# Side-chain replacements in a nanobody against a bacterial cupin

The target was a bacterial cupin domain-containing protein, and the binder was a nanobody. None of these designs was made or tested in a lab, so every structure and outcome is a prediction.

Target sequence: MAEKIRESSAAHIGVVAARTEVDKITSGLRSAPLFEHGTLLVKFYAPRGHDAQTPHTRDEVYVIAQGRGTFFDGSERRPFVAGDMLFVAAGITHRFEQFSDDFGTWVMFYGPEGGEH

Starting nanobody: QVQLQESGGGLVQPGGSLRLSCAASGFIVRYLSMSWVRQAPGEGREWVSGIYGAGGSTDYADSVKGRFTIARDNVKNTLYLLMDSLKSDDTAVYYCAKRRHGDRNRPSVAFDSWGQGTQVTVSS

Predicted complex (target, then binder):
Amino acid sequence: MAEKIRESSAAHIGVVAARTEVDKITSGLRSAPLFEHGTLLVKFYAPRGHDAQTPHTRDEVYVIAQGRGTFFDGSERRPFVAGDMLFVAAGITHRFEQFSDDFGTWVMFYGPEGGEH
Amino acid sequence: QVQLQESGGGLVQPGGSLRLSCAASGFIVRYLSMSWVRQAPGEGREWVSGIYGAGGSTDYADSVKGRFTIARDNVKNTLYLLMDSLKSDDTAVYYCAKRRHGDRNRPSVAFDSWGQGTQVTVSS
């Protein structure tokens, strides 16, 4: 009996593939969903000009893929560069500011609605 | 906004087969939860099949089990519904839908994006 080849639980998504999907978005936030497993949702976010996002209902992690700028976390502004990791708790106002034209970031949402307590 | 476009519907005789396609833009189908939903004239929406997350487990409504197969092709970024042994009761507009993230129900009951649908007509 031959074994059926199963869809893999491993994934590999490059930044180029992620930006390709983001570039197809014609309205709304330039935020492309890419991967989901359990509570984990991975998106790629590449805003232009102004970051129009609103607070999210789950905890999130950004890992900056490209570019640089300033991150406002609801109380402080700090510069960021590619490779930086940023955490934002559910419900916290935040935005990217003064970011370079090539800016793009992975976004990982996880955990329950309302965040971990 | 992400976009979904269904195709592959048509007129077919009972016992026939069709393959529906759903092309996706703005997201990658391969690792996300997707569903097919259908609506017959004058009826509400009926969930048909789902494929879930990166693991790709599948589920089917009892009315289509053994006859329909949900699949996805990450090269083309496309969701499919392979329909065999079609019956007149399968006549409907078929929609593909992207599951709202955070929804853990099976079958999926919350969706944040829909296509415009493709008509399937099974007539004797």

Numbering runs sequentially along each chain rather than following an antibody scheme.

The starting nanobody laid CDR1, its first binding loop, along the target strand from P33 to E36. Binder residues I28, Y31 and L32 packed against this largely hydrophobic stretch, while I28, Y31 and CDR2's A54 formed backbone hydrogen bonds with it. Elsewhere, binder R30 and R72 made salt bridges to target E7, and H101 in CDR3 rested on target L41.

## S33W + H101R

Together, S33W and H101R were predicted to destabilize the complex. Binder S33 had hydrogen-bonded to target E36, and H101 had leaned on target L41. Tryptophan lacks serine's small hydroxyl side chain, but the mutant had no reliable pose, and neither replacement could be blamed alone.

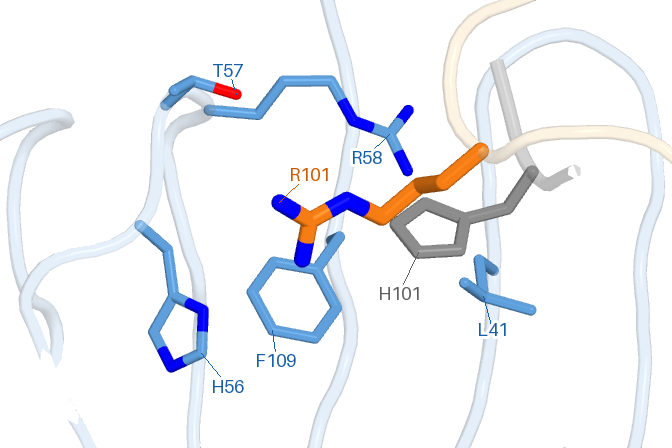
H101R near target L41 and R58, with the old side chain gray, the new one orange and target residues blue. These views use one predicted model apiece and draw its polar contacts as dashes; some don't hold up in repeat predictions, and the text doesn't count them.

## I28H

I28H was predicted to destabilize the complex severely. The CDR1 isoleucine had packed against target E21 and L34. The mutant could not be placed confidently, though a flat, polar ring may be a poor substitute for an aliphatic side chain here.

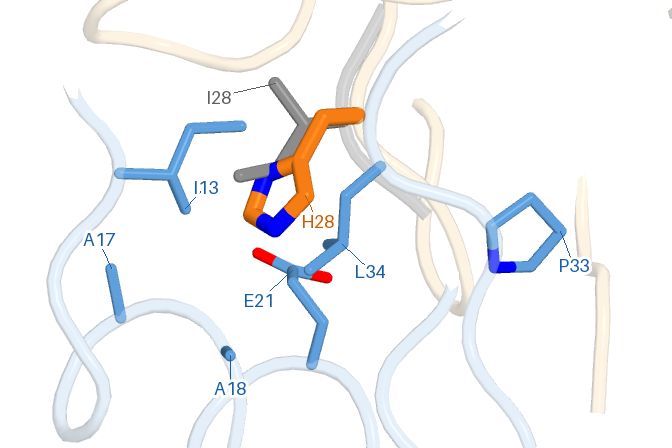
I28H laid onto the earlier design's pose, beside target I13, E21 and L34.

## I28R

A large predicted destabilization followed I28R. Arginine might seem a natural partner for target E21, but no dependable pose supported that pairing. Hydrophobic packing against target L34 probably mattered more than the nearby charge.

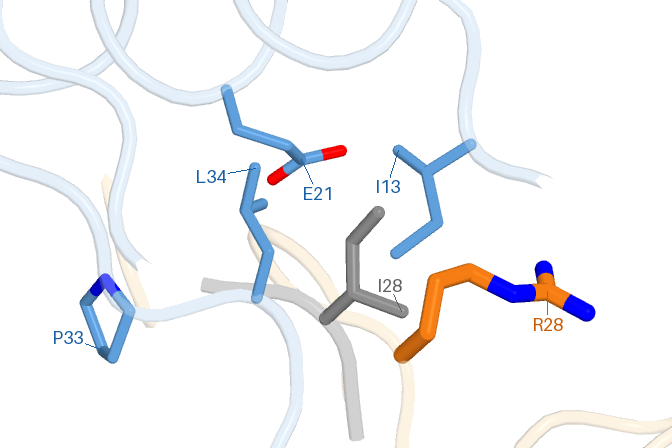
I28R with target I13, E21, P33 and L34.

## Y31K + S33H + G56P

Combining Y31K, S33H and G56P was predicted to leave the complex far less stable. Binder Y31 had covered target A11, I13 and F35, S33 had bonded to target E36, and G56 had only grazed target E7. Losing the aromatic ring was one plausible cause, but the new arrangement was uncertain.

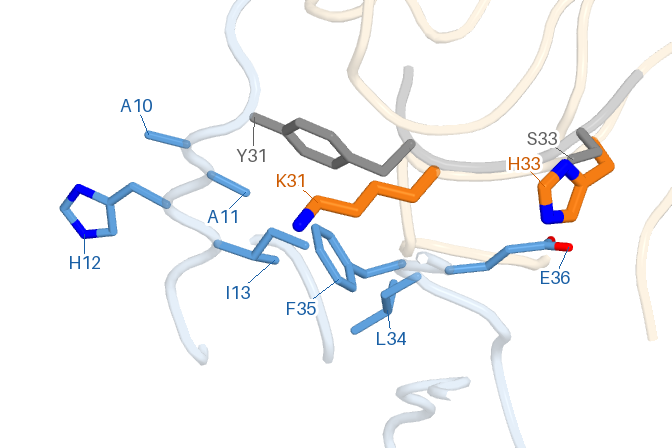
Y31K + S33H laid onto the earlier design's pose, near target A11, I13, F35 and E36.

## G56K

On its own, G56K was predicted to destabilize the complex greatly. This CDR2 glycine had sat at the edge of target E7, yet adding an opposite charge produced no trustworthy pose. The loop may have needed a backbone shape that glycine adopts easily.

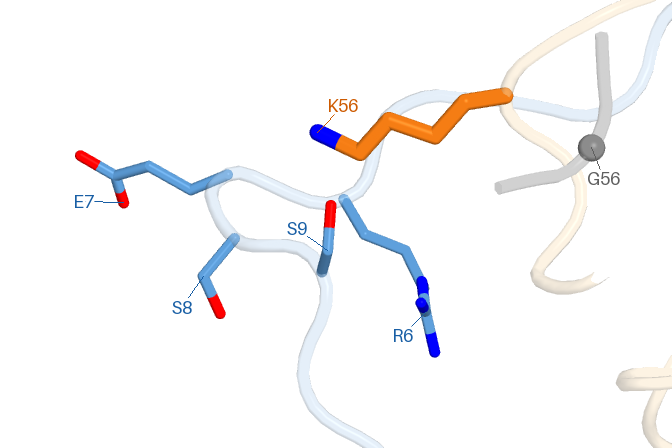
G56K beside the target loop from R6 to S9.

## G55R + R104T

With G55R + R104T, predicted stability hardly moved. In CDR2, position 55 exchanged a faint contact with target E7 for packing against target H37. In CDR3, position 104 lost its light touch on target T39. These effects may have been small or may have cancelled, and the pair was not kept.

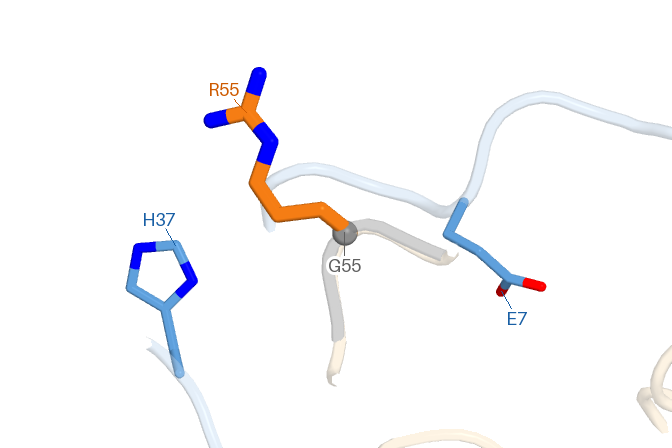
G55R with target E7 and H37.

## I51K + A54Y + G56F

The CDR2 mutant I51K + A54Y + G56F was predicted to destabilize the complex. Binder A54 had packed against target F35, while I51 and G56 had merely brushed target E7. With three replacements and no reliable pose, the result said little about any one of them.

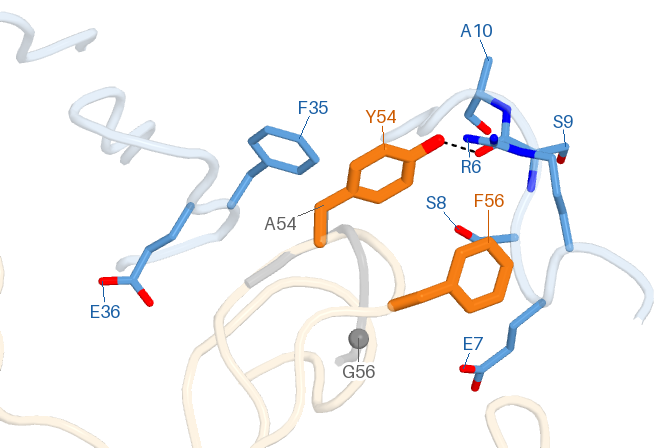
A54Y and G56F near target R6 to A10, F35 and E36.

## L32F

L32F was predicted to destabilize the complex sharply. Binder L32 had sat at the heart of the CDR1 interface, against target P33, L34, F35 and E36. The mutant's placement was uncertain, but phenylalanine is also hydrophobic, so its larger, rigid ring may simply have been a poor fit.

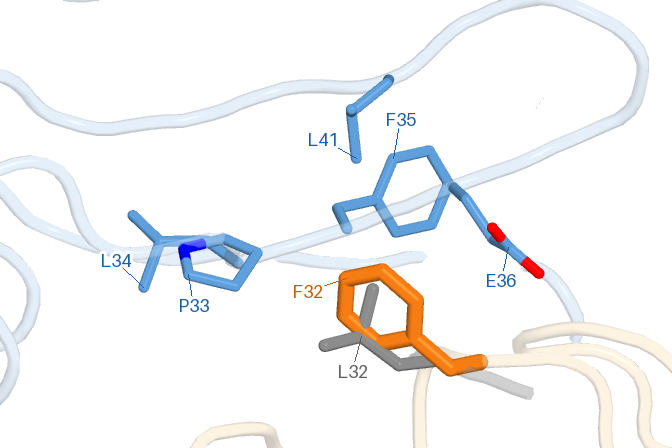
L32F with target P33 to E36 and L41.

## A54P + R104G

A54P + R104G lowered the predicted stability of the complex. Binder A54 had shared a backbone hydrogen bond with target E36, whereas R104 had scarcely reached target T39. Proline restricts the backbone and has no amide hydrogen, so it may have disturbed that pairing, although the pose was too uncertain to tell.

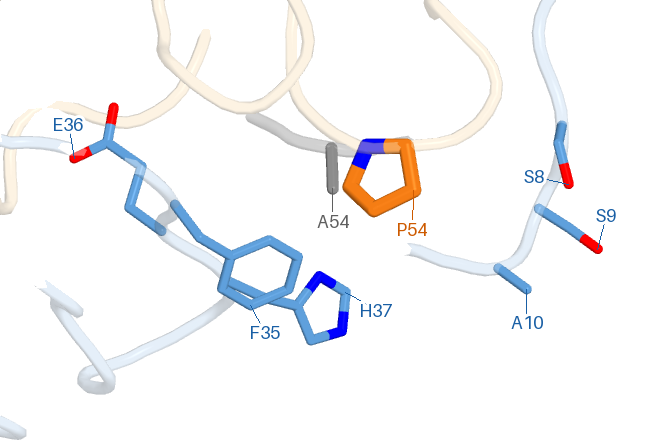
A54P near target S8 to A10 and F35 to H37.

## I28L

I28L was predicted to stabilize the complex, and it replaced the starting nanobody as the best design so far. Leucine kept the packing against target E21 and L34 and the backbone bond to P33, and it also reached target I13. Moving the side chain's branch one carbon outward apparently improved the fit while preserving the hydrophobic character that histidine and arginine had lacked.

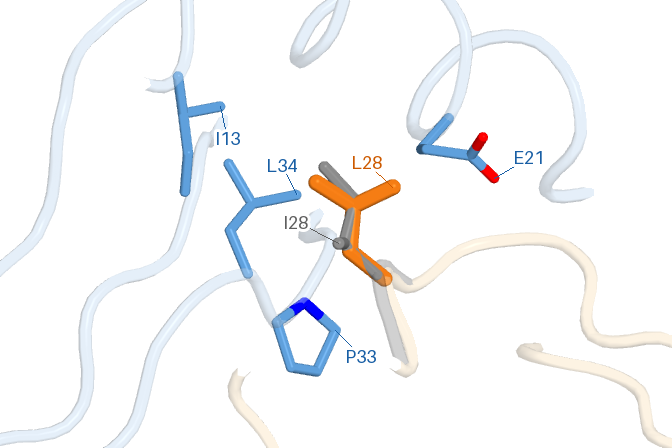
I28L with target I13, E21, P33 and L34.

## A54F + S57T

Added to the I28L design, A54F + S57T was predicted to stabilize the complex further, and both replacements were carried forward. Where alanine had packed only against target F35, phenylalanine also spread across target S8 to A11 and H37, keeping the backbone bond to E36. Binder position 57 made no lasting contact before or after. The ring was the likelier contributor, although neither replacement was tried alone.

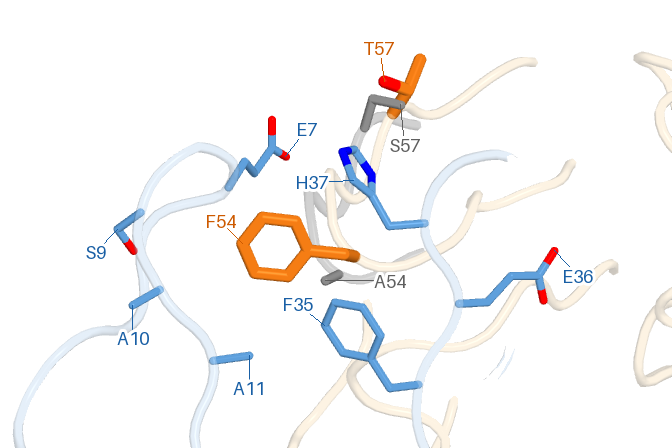
A54F + S57T near target S9 to A11 and F35 to H37.

## G55R + A110D

G55R + A110D was predicted to destabilize the complex relative to the best design so far. Binder R55 formed a salt bridge with target E7 and a hydrogen bond to the backbone of S8, while position 110 in CDR3 still had no steady partner. Target E36 gained a hydrogen bond from the backbone of binder S33 but lost its salt bridge with binder R99.

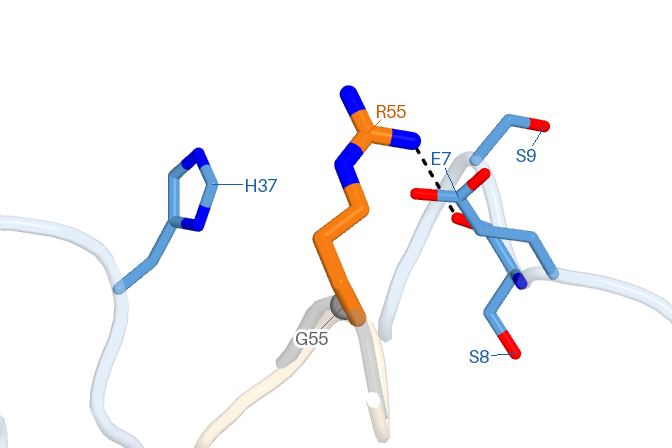
G55R beside target E7, S8, S9 and H37.

## G55R

G55R alone left predicted stability essentially unchanged and was not kept. The arginine lay against target E7 and bonded to the backbone of S8. The same trade occurred at target E36, and binder H101 lost a hydrogen bond to target R58, so gains and losses may have balanced. The comparison pointed to A110D as the previous mutant's liability, perhaps through an effect on CDR3's shape.

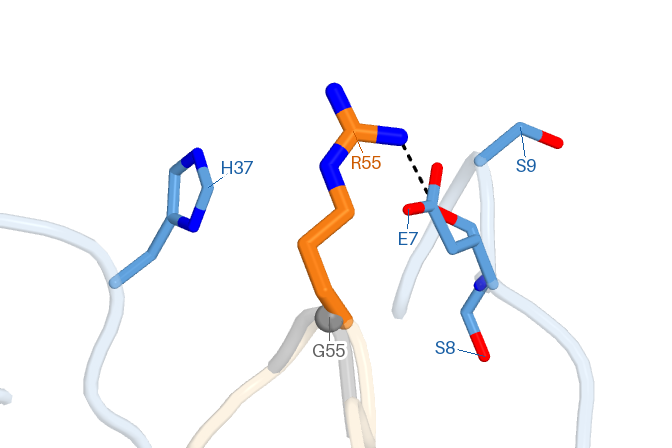
G55R with the target loop from E7 to S9 and with H37.

## G55R + G102L + F111G

The combination G55R + G102L + F111G was predicted to stabilize the complex, making it the best design so far. Binder L102 packed against target T39 and R58, where glycine had made no steady contact, and neighbouring H101 gained hydrogen bonds to the backbone of target G38 and L40. Binder R55 again bonded to target S8, and the trade at target E36 recurred.

Since G55R alone had been neutral, the CDR3 replacements probably made the difference. Leucine supplied the visible new packing, but F111G, though not in steady contact with the target, might have let the loop settle differently.

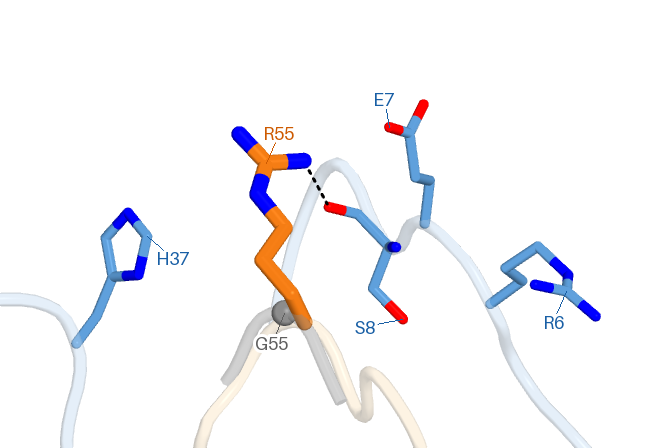
G55R near target R6, E7, S8 and H37.

## L28I + F54A

L28I + F54A, which restored two starting residues, was predicted to destabilize the complex strongly. Binder position 28 no longer reached target I13, and position 54 gave up target S8 to A11 and H37. Both backbone hydrogen bonds survived, suggesting that the cost lay in side-chain packing.

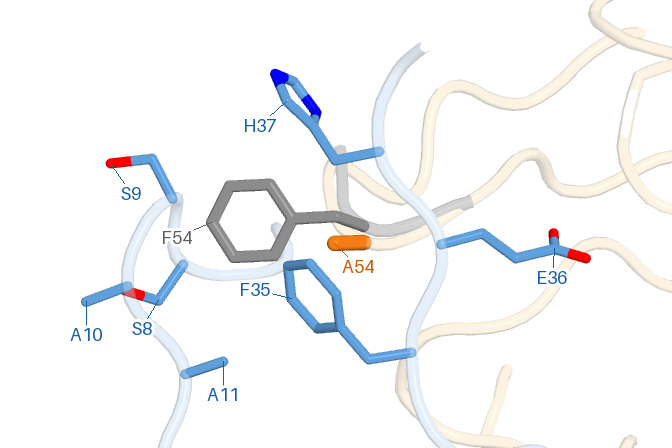
F54A with target S8 to A11 and F35 to H37.

## F27Y + Y31N + H101P

For F27Y + Y31N + H101P, the prediction was a much less stable complex. Binder Y27 still rested on target P33. Binder N31 gained a hydrogen bond to the backbone of target L34 but no longer covered A11 and I13. Proline at 101 retained only the contact with target L41, losing all of histidine's hydrogen bonds.

Binder K98 swapped packing against target P33 for a salt bridge with E36, and binder L102 reached target E113. The losses at positions 31 and 101 probably outweighed these gains, though their shares could not be separated.

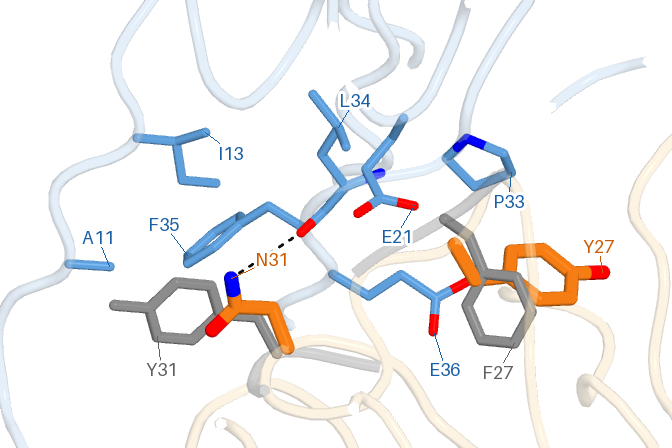
Y31N and F27Y near target A11, I13 and P33 to E36.

## What this target wants from a binder

The best design overall carried I28L + A54F + G55R + S57T + G102L + F111G. It was predicted to form a far more stable complex than the starting nanobody, with moderate confidence in the modelled interface.

Final nanobody: QVQLQESGGGLVQPGGSLRLSCAASGFLVRYLSMSWVRQAPGEGREWVSGIYGFRGTTDYADSVKGRFTIARDNVKNTLYLLMDSLKSDDTAVYYCAKRRHLDRNRPSVAGDSWGQGTQVTVSS

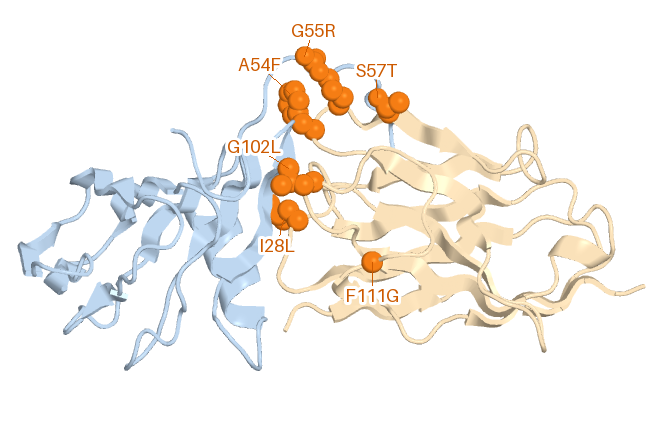
The whole final complex, with the target pale blue, the binder pale orange and side chains that differ from the start as orange spheres.

The predictions favored backbone pairing with the target strand from P33 to E36, surrounded by well-fitted hydrophobic side chains. In CDR1, that meant leucine at 28 and 32, tyrosine at 31 and a small hydrogen-bonding serine at 33. In CDR2, they favored phenylalanine at 54, spanning the target's strand and its S8 to A11 loop. In CDR3, they favored histidine at 101 for hydrogen bonds, with leucine at 102 against target T39 and R58. Several of these preferences rested on combined replacements.

The clearest things to avoid were polar or charged residues at binder position 28, a bulky ring at 32 and lysine in place of glycine at 56. Mutants with proline at 54 or 101, or aspartate at 110, also fared worse. Adding a positive charge near a target glutamate never improved the prediction by itself, whereas every improvement came with broader packing.